Target, a HicB-like antitoxin domain-containing protein from *Burkholderia ambifaria*: MSTIMEFPIAIHKDDGSVYGVTVPDIPGVHSWGETIEDAIKNTGVAIASHVKTLIDLGEDAGFTCSTIEELAGKPDYAGAVWALVKVDIPVSRMTGNLKS

Starting binder, a nanobody, with residues in both chains numbered sequentially: EVQLVESGGGLVQPGGSLRLSCAASGRTSSIVFMGWFRQAPGQEREFVALINASGSRADYSDSAKGRFTISRDNAKNTVYLQMNSLKPEDTGVYFCAAMSEDTPLSFYWGQGTQVTVSS

Structure prediction before any mutation:
């Protein structure tokens, strides 16, 4: 049994750099890529790995997923390119972790 | 408010080696990845290597693969770039960069250290 969650991700690039990625709804998850496509793919992997770690440690893996509209209005994210990343969260591993 | 200070640059002959260091200070617990970029005169700054905080992921540019190794010492908040088999094309200013959670859409940059590969 699993739940698919969609996380907004903010993609940015300084001049002469790589595409950096922040996941506003999951503090501590970041990634990068040399192309936008790689940045998106790598971020999906990073989110899945982070969630697995929380589950393995017995920690709370419940998340609130913001909308891009809510986040894009914040000054900290001015100029970001936005994407949505779907992550399959195995609910059976998280029995008792569902949030009301 | 992270500060990055590079060291280890210098003049080296083709085929030689150098080890660059980047010491981070300030709010270092917020750093999520660090690495190295370089800029030759008249060219855009280009990616060389990046490593995440745990050290579990390191990426290299095509020009660095097989010759350069990035590593980190979390106790010292320091990232290293071991550069072997250096070529004149590796000449440039090498900048340390870090992405921190406290500035989510921008990197911190060091002042740069000059690497010159010449006979």
């Amino acid at each position: 049994m699993s739940t698919i969650m969609e996380f907004p991700i903010a993609i940015h690039k300084d001049d002469g750099s790589v595409y950096g990625v922040t996941v506003p709804d999951i503090p501590g998850v970041h990634s990068w890529g040399e192309t936008i496509e790689d940045a998106i793919k790598n971020t999906g992997v990073a989110i899945a790995s982070h969630v697995k770690t929380l589950i393995d440690l017995g920690e709370d893996a419940g998340f609130t997923c913001s909308t891009i509209e809510e986040l894009a209005g914040k000054p900290d994210y001015a100029g970001a390119v936005w994407a949505l990343v779907k992550v399959d969260i195995p609910v059976s591993r998280m029995t008792g972790n569902l949030k009301s | 408010e992270v500060q990055l200070v590079e060291s280890g640059g210098g003049l080296v002959q083709p085929g030689g080696s150098l080890r660059l260091s980047c010491a981070a200070s300030g709010r270092t617990s917020s750093i999520v990845f660090m690495g190295w970029f370089r800029q030759a005169p008249g060219q855009e700054r280009e990616f060389v290597a990046l490593i995440n905080a745990s050290g579990s992921r390191a990426d290299y540019s095509d020009s660095a693969k097989g010759r350069f190794t990035i590593s980190r010492d979390n106790a010292k908040n320091t990232v290293y770039l071991q550069m072997n088999s250096l070529k004149p094309e590796d000449t440039g200013v090498y900048f340390c960069a870090a992405m921190s959670e406290d500035t989510p859409l921008s990197f911190y940059w060091g002042q740069g250290t000059q690497v010159t590969v010449s006979s």

Every structure and every effect on binding described here was computed, by scoring interfaces from a structure prediction model; nothing was measured.

The first mutant was compared with the starting design, which served as the incumbent, and combined four substitutions. L50I and R57H fell in CDR2; P104L and F107I fell in CDR3. Leu50 had packed against the target's Val18 and Trp32. Arg57 had hydrogen-bonded to target Ser31 and to the backbone of target Trp32, while packing on Trp32 and Asn42. Pro104 had made a backbone hydrogen bond to target Thr22 and packed on Thr22 and Tyr77, and Phe107 had paired its own backbone with target Asp14 while resting on Val18. Predicted affinity was far lower, and the model could not place the mutant dependably, so no new contacts can be read. Four contact residues changed together, so none can be singled out. One plausible factor is that histidine offers fewer hydrogen-bonding groups than arginine. The incumbent stayed.

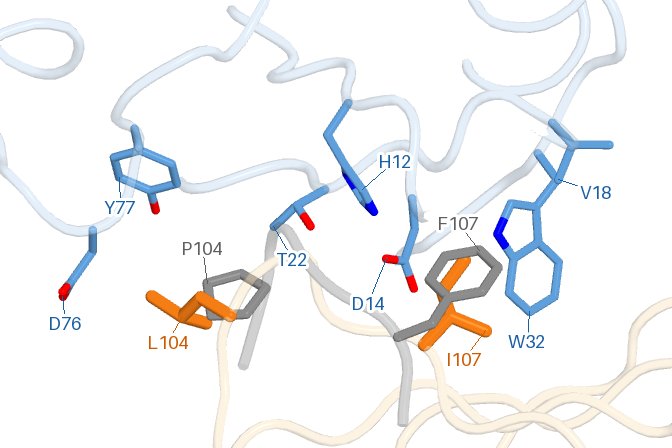
P104L and F107I, old side chains gray and new ones orange, with target residues in blue, including Asp14, Val18, Thr22 and Tyr77. The close-ups each come from a single predicted structure, whose polar contacts are dashed; the text goes by what most predictions agree on, which may be fewer bonds.

The next mutant carried two neighboring CDR3 substitutions, L105H and S106I. In the incumbent, Leu105 packed on the target's His12, Tyr77 and Ala80, whereas Ser106 only grazed target His12 and Asp14. The mutant ranked lower in the predictions, though its pose held. His105 now hydrogen-bonded to the backbone of target Asp76 and packed there, giving up all three of leucine's partners; Ile106 touched no more than the serine had. The binder's Glu101 also lost its hydrogen bond to the backbone of target Gly28, and Pro104 its backbone bond to Thr22. Probably the new polar contact did not repay the nonpolar packing that disappeared. The incumbent was kept.

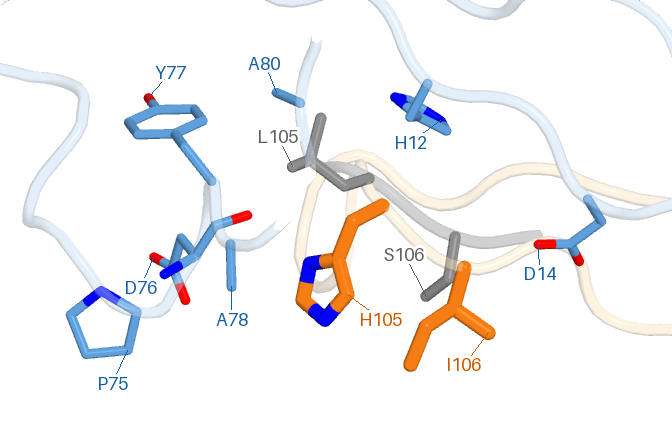
L105H and S106I, with target His12, Asp76, Tyr77 and Ala80 among the residues drawn.

V32L in CDR1 and M99R in CDR3 came next. Val32 had packed on target His30, and Met99 on target His12 and His30. This mutant brought a predicted gain and became the incumbent, so both substitutions were carried forward. Leu32 still packed on His30, while Arg99 moved to target Gly20. Pro104 added packing on target Asp76, and Phe107 on Ser17, but Glu101 lost both its hydrogen bond to Gly28 and its packing on His30. The contacts explain the gain only in part. Leucine's larger nonpolar side chain may have filled the space by His30 better than valine, but the two substitutions were never separated.

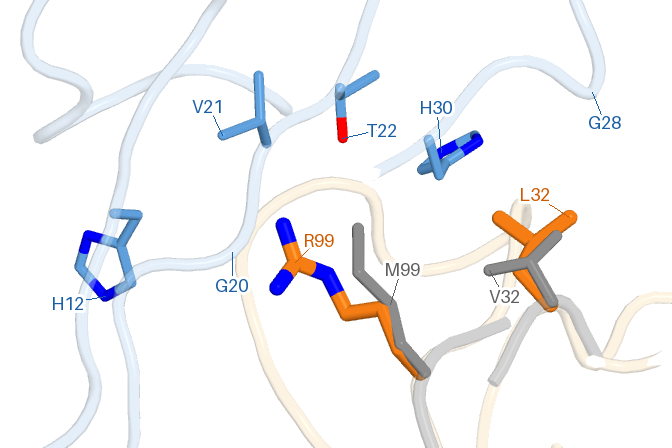
V32L and M99R, with target His12, Gly20, Gly28 and His30 among the residues drawn.

F33Y in CDR1 was then paired with S106K in CDR3. Phe33 had packed on target His30 and Trp32; Ser106 had only brushed Asp14. Predicted affinity was essentially unchanged, and the incumbent stayed. Tyr33 kept Trp32 but not His30, and Lys106 touched Asp14 as lightly as the serine had. Elsewhere, Arg99 left Gly20 for a salt bridge with target Asp14, and Pro104 exchanged its contacts with Thr22 for a backbone hydrogen bond to His12. Tyrosine keeps an aromatic ring, which probably helps explain why the change was tolerated. The new salt bridge, notably, did not by itself come with a better ranking.

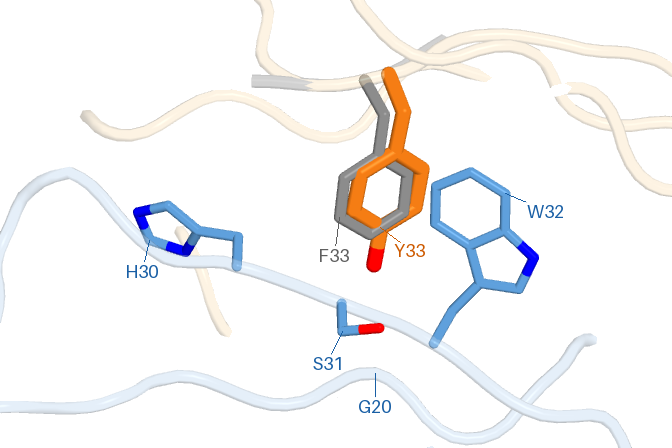
F33Y beside target Gly20, His30, Ser31 and Trp32.

Another mutant joined F33S, R57F and P104L. Here Phe33 packed on target His30 and Trp32, Arg57 held Ser31 and the Trp32 backbone through hydrogen bonds, and Pro104 touched Thr22, Asp76 and Tyr77. The modelled interface deteriorated badly, with no trustworthy placement of the binder, and the incumbent remained. Serine is small and has no aromatic ring, and phenylalanine cannot form arginine's side-chain hydrogen bonds; either loss might have contributed, but the combination does not say which mattered.

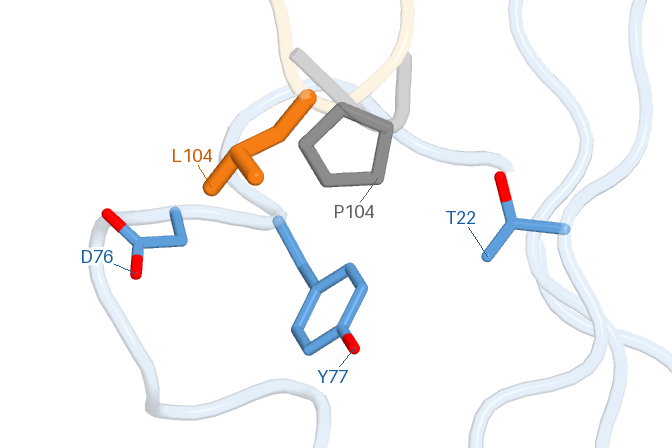
P104L beside target Thr22, Asp76 and Tyr77.

L50V, P104V and L105Y were introduced together. They replaced the CDR2 leucine on target Val18 and Trp32, the CDR3 proline on Thr22, Asp76 and Tyr77, and the neighboring leucine on His12, Tyr77 and Ala80. The result was a large predicted loss and no reliable pose, so nothing was carried forward. Valine is nonpolar like leucine but smaller, and tyrosine is much bulkier, so a mismatch in size is a reasonable suspicion, though not one this mutant can pin to a position.

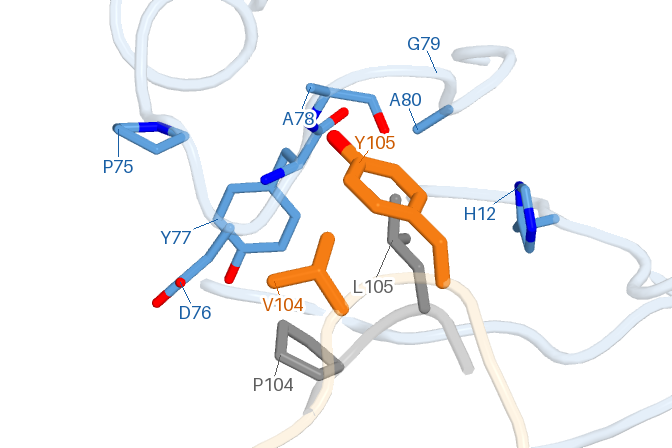
L105Y and P104V laid onto the earlier design's pose, with target His12, Asp76, Tyr77 and Ala80 among the residues drawn.

L50M, E101H and L105T followed. Leu50 and Leu105 had the contacts just described, while Glu101 by this stage merely skimmed target Gly28. The mutant ranked lower, a plain rather than drastic drop, and the incumbent held its place. Met50 kept Trp32 but lost Val18, Thr105 kept only His12, and His101 lightly touched Pro27 and His30. Phe37 gained packing on target Gly16, but Phe33 lost His30, Arg99 lost Gly20 and Pro104 lost its packing on Thr22. Threonine is smaller and more polar than leucine, which probably accounts for some of the thinner packing at position 105.

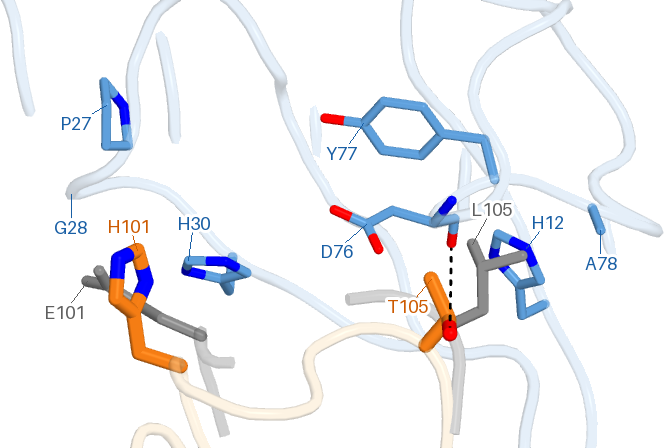
L105T and E101H, with target His12, Pro27, Gly28, His30 and Tyr77 among the residues drawn.

In the next mutant, F33Y returned alongside L50P and L105F. The residues replaced were the CDR1 phenylalanine on target His30 and Trp32, the CDR2 leucine on Val18 and Trp32, and the CDR3 leucine on His12, Tyr77 and Ala80. Predicted affinity fell sharply, the pose was unreliable, and the incumbent was unchanged. Because F33Y had been neutral with S106K, suspicion shifts to L50P and L105F. Proline is rigid and phenylalanine is bulkier than leucine, but the two were not tested apart.

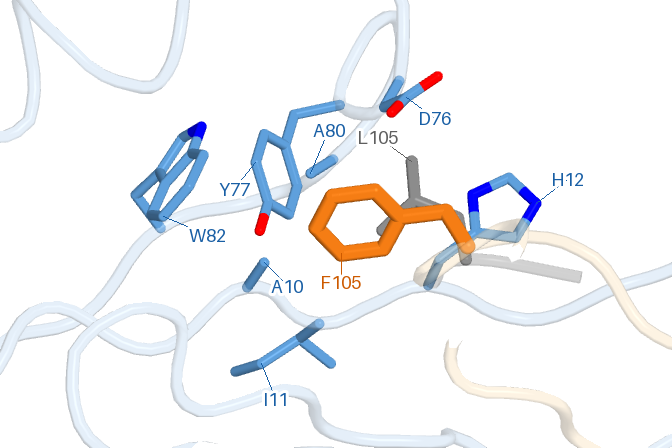
L105F laid onto the earlier design's pose, with target His12, Asp76, Tyr77 and Ala80 among the residues drawn.

A smaller combination held only R57W and P104L. At stake were Arg57's hydrogen bonds to target Ser31 and to the Trp32 backbone, with its packing on Trp32 and Asn42, and Pro104's contacts with Thr22, Asp76 and Tyr77. The mutant ranked far lower and had no settled pose; the incumbent stayed. Tryptophan is large and aromatic but lacks arginine's charge and most of its hydrogen-bonding capacity, a likely handicap at position 57. How much the loss of proline added remains open.

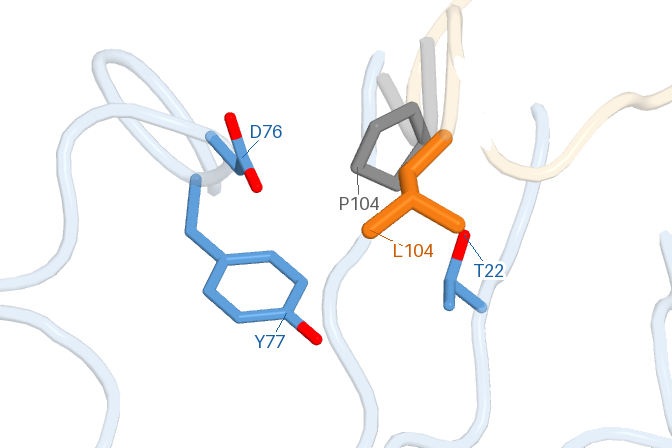
P104L with target Thr22, Asp76 and Tyr77.

Four substitutions came next: N52K and R57V in CDR2, P104S and L105N in CDR3. Asn52 had packed on target Trp32; the other three residues had the contacts already given. There was a large predicted loss, again without a dependable pose, and the incumbent persisted. Asparagine is polar where Leu105 had been nonpolar, and valine cannot replace arginine's hydrogen bonds. Both are plausible contributors, but N52K and P104S were changed too.

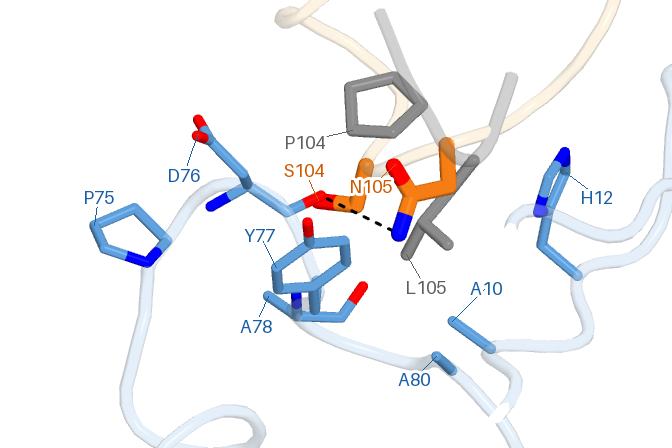
L105N and P104S, with target His12, Asp76, Tyr77 and Ala80 among the residues drawn.

R99K, P104D and L105D all fell in CDR3. Arg99 was packing on target Gly20, Pro104 on Thr22, Asp76 and Tyr77, and Leu105 on His12, Tyr77 and Ala80. The modelled interface deteriorated severely, losing any confident arrangement, and the incumbent was retained. Two new negative charges near target Asp76 probably meant repulsion. Since R99K preserved a positive charge, it seems the less likely culprit, but this mutant cannot clear it.

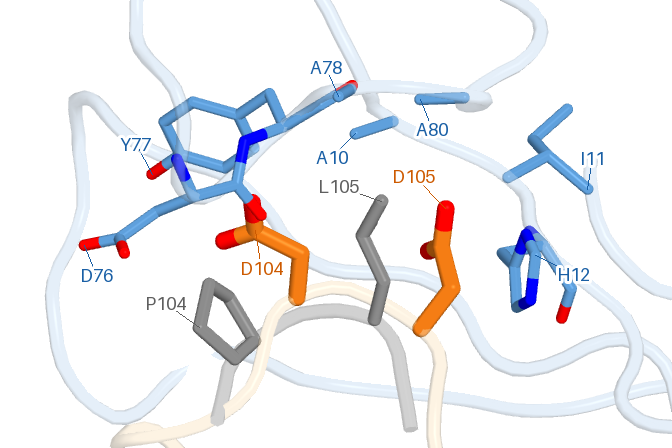
L105D and P104D laid onto the earlier design's pose, with target His12, Asp76, Tyr77 and Ala80 among the residues drawn.

R57Y, R99M and L105S were then combined, altering the arginine bonded to target Ser31 and the Trp32 backbone, the arginine on Gly20, and the leucine on His12, Tyr77 and Ala80. Predicted affinity was again far lower, no pose could be trusted, and the incumbent survived. R99M restored the starting residue at that position, so it alone would not obviously be expected to ruin the interface. Serine's small, polar side chain is a poor substitute for leucine's nonpolar one, which may be part of the answer.

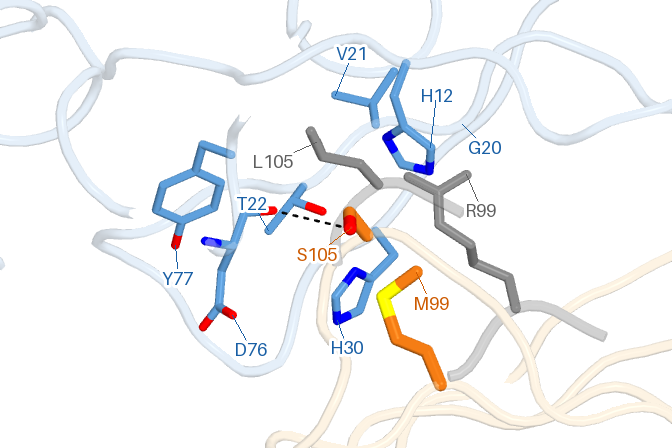
L105S and R99M, with target His12, Gly20, His30 and Tyr77 among the residues drawn.

The following mutant altered four CDR3 residues: R99V, P104L, S106R and F107R. Besides the contacts of Arg99 and Pro104, this affected Ser106, which grazed target Asp14, and Phe107, whose backbone bonded to Asp14 while its ring packed on Ser17 and Val18. The mutant ranked far lower with no convincing pose, and the incumbent stood. At position 107, a charged arginine in place of a nonpolar ring probably suited Val18 poorly. The other three changes prevent a firmer conclusion.

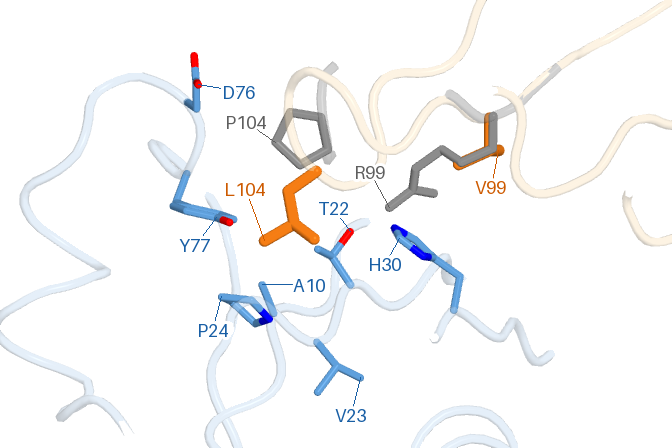
P104L and R99V laid onto the earlier design's pose, with target Thr22, His30, Asp76 and Tyr77 among the residues drawn.

L50A, R57K and F107Y were milder in character. They replaced the leucine on target Val18 and Trp32, the arginine bonded to Ser31 and the Trp32 backbone, and the phenylalanine on Ser17 and Val18. Even so, the predicted loss was large and the pose unreliable, leaving the incumbent in place. Alanine is much smaller than leucine, and lysine, though positively charged, has fewer hydrogen-bonding groups than arginine. Keeping the general type of side chain was evidently not enough for this combination.

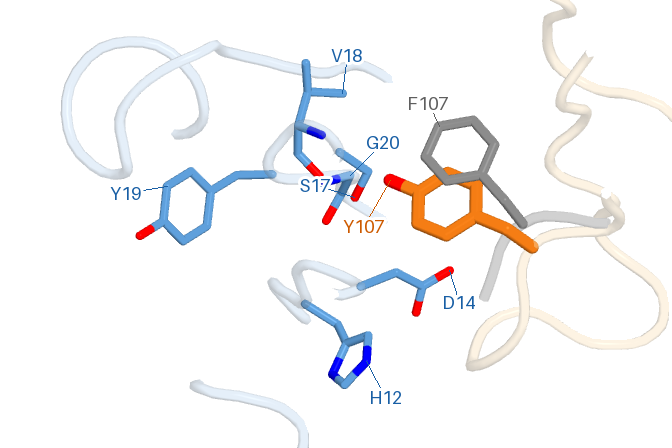
F107Y laid onto the earlier design's pose, with target Asp14, Ser17 and Val18 among the residues drawn.

L32I, R99I and S106K came together next. Leu32 packed on target His30, Arg99 on Gly20, and Ser106 barely reached Asp14. The prediction was much worse, with no secure pose, and the incumbent was kept. S106K had been harmless alongside F33Y, so L32I and R99I attract more suspicion. R99I removed a positive charge that could attract target Asp14, a possible but unproven reason.

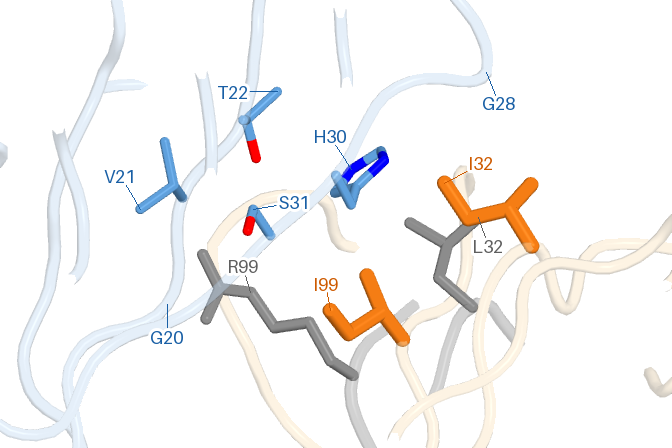
R99I and L32I, with target Gly20, Thr22, Gly28 and His30 among the residues drawn.

Another mutant revisited F33Y and S106K, adding N52D in CDR2 and T103R in CDR3. Phe33 packed on target His30 and Trp32, Asn52 on Trp32, and Ser106 skimmed Asp14; Thr103 had no steady contact with the target. The modelled interface improved, and all four substitutions entered the new incumbent. Tyr33 retained both partners, Asp52 formed a hydrogen bond to target His30, and Arg99 formed a salt bridge with Asp14, where Phe107 also gained packing. In exchange, Arg99 left Gly20, and Pro104 lost its backbone bond to Thr22 and its packing on Asp76. F33Y and S106K had been neutral as a pair, so the gain probably depended on N52D, T103R or both. Aspartate's negative charge may suit His30; Arg103 still made no steady contact that would explain a benefit.

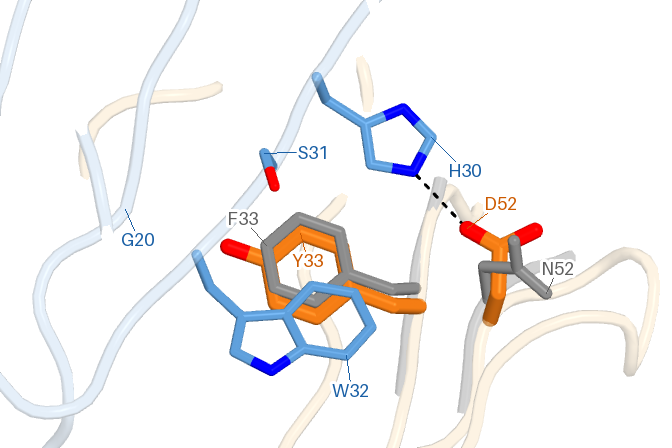
F33Y and N52D beside target Gly20, His30, Ser31 and Trp32.

M34Q in CDR1, S54D in CDR2 and E101L in CDR3 were tried on that new incumbent. None of the three original residues had a steady contact with the target. The mutant ranked higher, and its substitutions were carried forward. Gln34 and Asp54 remained without steady contacts, while Leu101 lightly met target Pro27 and Gly28. Leu32 also gained packing on Gly28, and Asp52 on Trp32. Nonpolar leucine may suit the neighborhood of Pro27 better than charged glutamate, but so light a touch does not fully explain the gain, and the other two substitutions cannot be discounted.

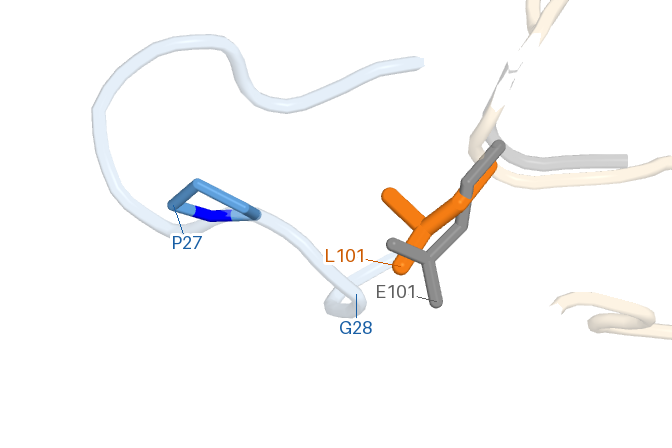
E101L beside target Pro27 and Gly28.

D52Y, L105Y and K106Y placed three tyrosines in one mutant. Asp52 had hydrogen-bonded to target His30 and packed on Trp32, Leu105 had packed on His12 and Tyr77, and Lys106 had only grazed Asp14. Predicted affinity dropped steeply, the binder had no reliable placement, and the incumbent remained. D52Y removed the negative charge near His30, while L105Y added bulk and polarity. Either could have hurt, and the mutant does not separate them.

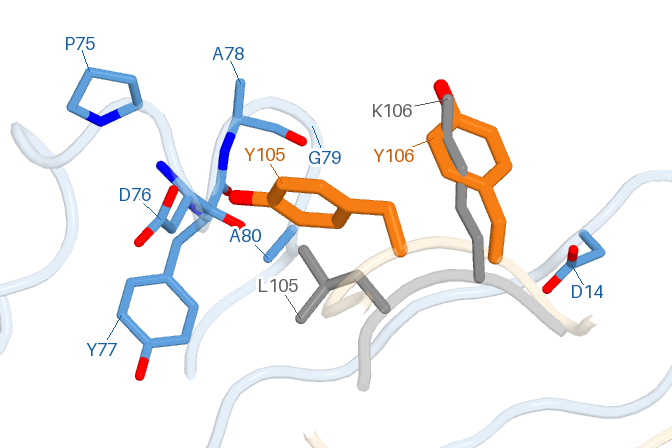
L105Y and K106Y laid onto the earlier design's pose, with target Asp14, Asp76, Tyr77 and Ala80 among the residues drawn.

L32Y, Y33L and L101R were also made together. Leu32 packed on target Gly28 and His30, Tyr33 on His30 and Trp32, and Leu101 lightly touched Pro27 and Gly28. The mutant ranked far lower, although this time its pose could be read, and the incumbent stayed. Tyr32 kept only His30, Leu33 kept only Trp32, and Arg101 brushed Pro27 and His30. Arg99 returned to Gly20 and lost its salt bridge with Asp14, Asp52 lost its bond to His30, and Pro104 swapped packing on Thr22 for a backbone bond there plus contact with Asp76. Losing the aromatic ring at position 33 probably weakened the packing around His30 and Trp32, though all three substitutions may have contributed.

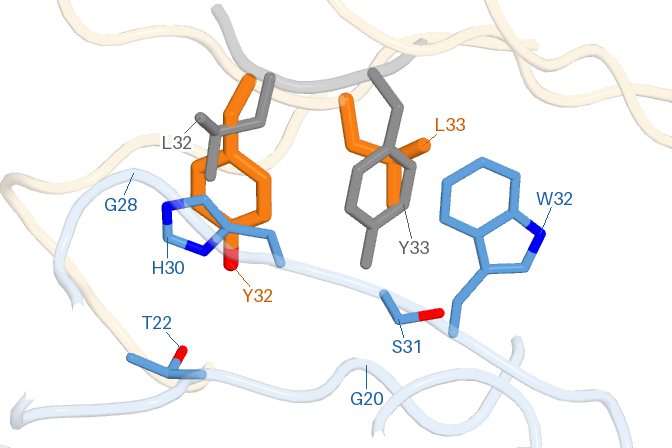
Y33L and L32Y, with target Gly28, His30, Ser31 and Trp32 among the residues drawn.

The overall best design was therefore the incumbent carrying V32L, F33Y, M34Q, N52D, S54D, M99R, E101L, T103R and S106K, with a predicted affinity far higher than the start: EVQLVESGGGLVQPGGSLRLSCAASGRTSSILYQGWFRQAPGQEREFVALIDADGSRADYSDSAKGRFTISRDNAKNTVYLQMNSLKPEDTGVYFCAARSLDRPLKFYWGQGTQVTVSS

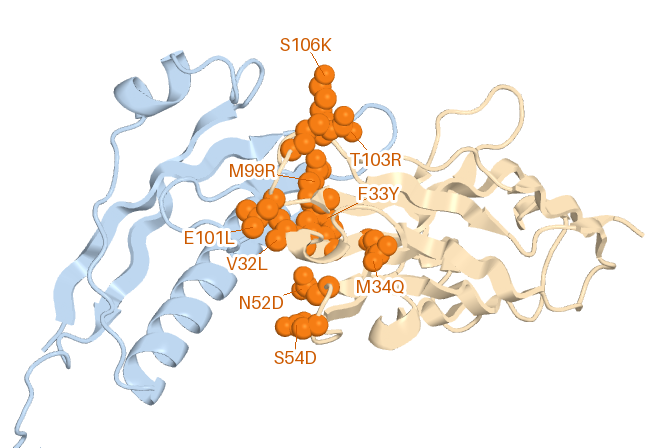
The whole final complex, target pale blue and binder pale orange, with the side chains that differ from the start as orange spheres.

What the predictions favor is a binder that surrounds target His30 and Trp32 with complementary side chains. Position 32 appears to want leucine, and position 33 an aromatic residue: phenylalanine and tyrosine were both accepted, while the mutants with serine or leucine there fell far behind. Aspartate at 52 belongs to the best design and can bond to His30; lysine and tyrosine there appeared only in failed combinations. Arginine at 57 looks especially valuable for its bonds to Ser31 and the Trp32 backbone. All six replacements tried, even lysine, came with large predicted losses, though always beside other changes.

Leucine is favored at 50, against Val18 and Trp32, and at 105, against His12 and Tyr77. Other nonpolar residues at 50 never helped, nor did polar or bulky aromatic ones at 105. Proline at 104 and phenylalanine at 107 are also best left alone, since every mutant changing either fared far worse, though neither was tested in isolation. Arginine at 99 can reach Asp14 through a salt bridge, but that bridge also appeared without any gain, so it is better seen as supporting than decisive.

Position 106, at the edge, tolerated lysine, and 101 may favor a modest nonpolar side chain near Pro27 and Gly28. The framework residues Phe37, Arg45, Phe47 and Trp109, along with Asp59 in CDR2, held contacts in the final model but were never varied, so their importance is presumed rather than tested. Above all, the predictions advise against changing several central contact residues at once: it usually cost the pose, and it hid which change was to blame.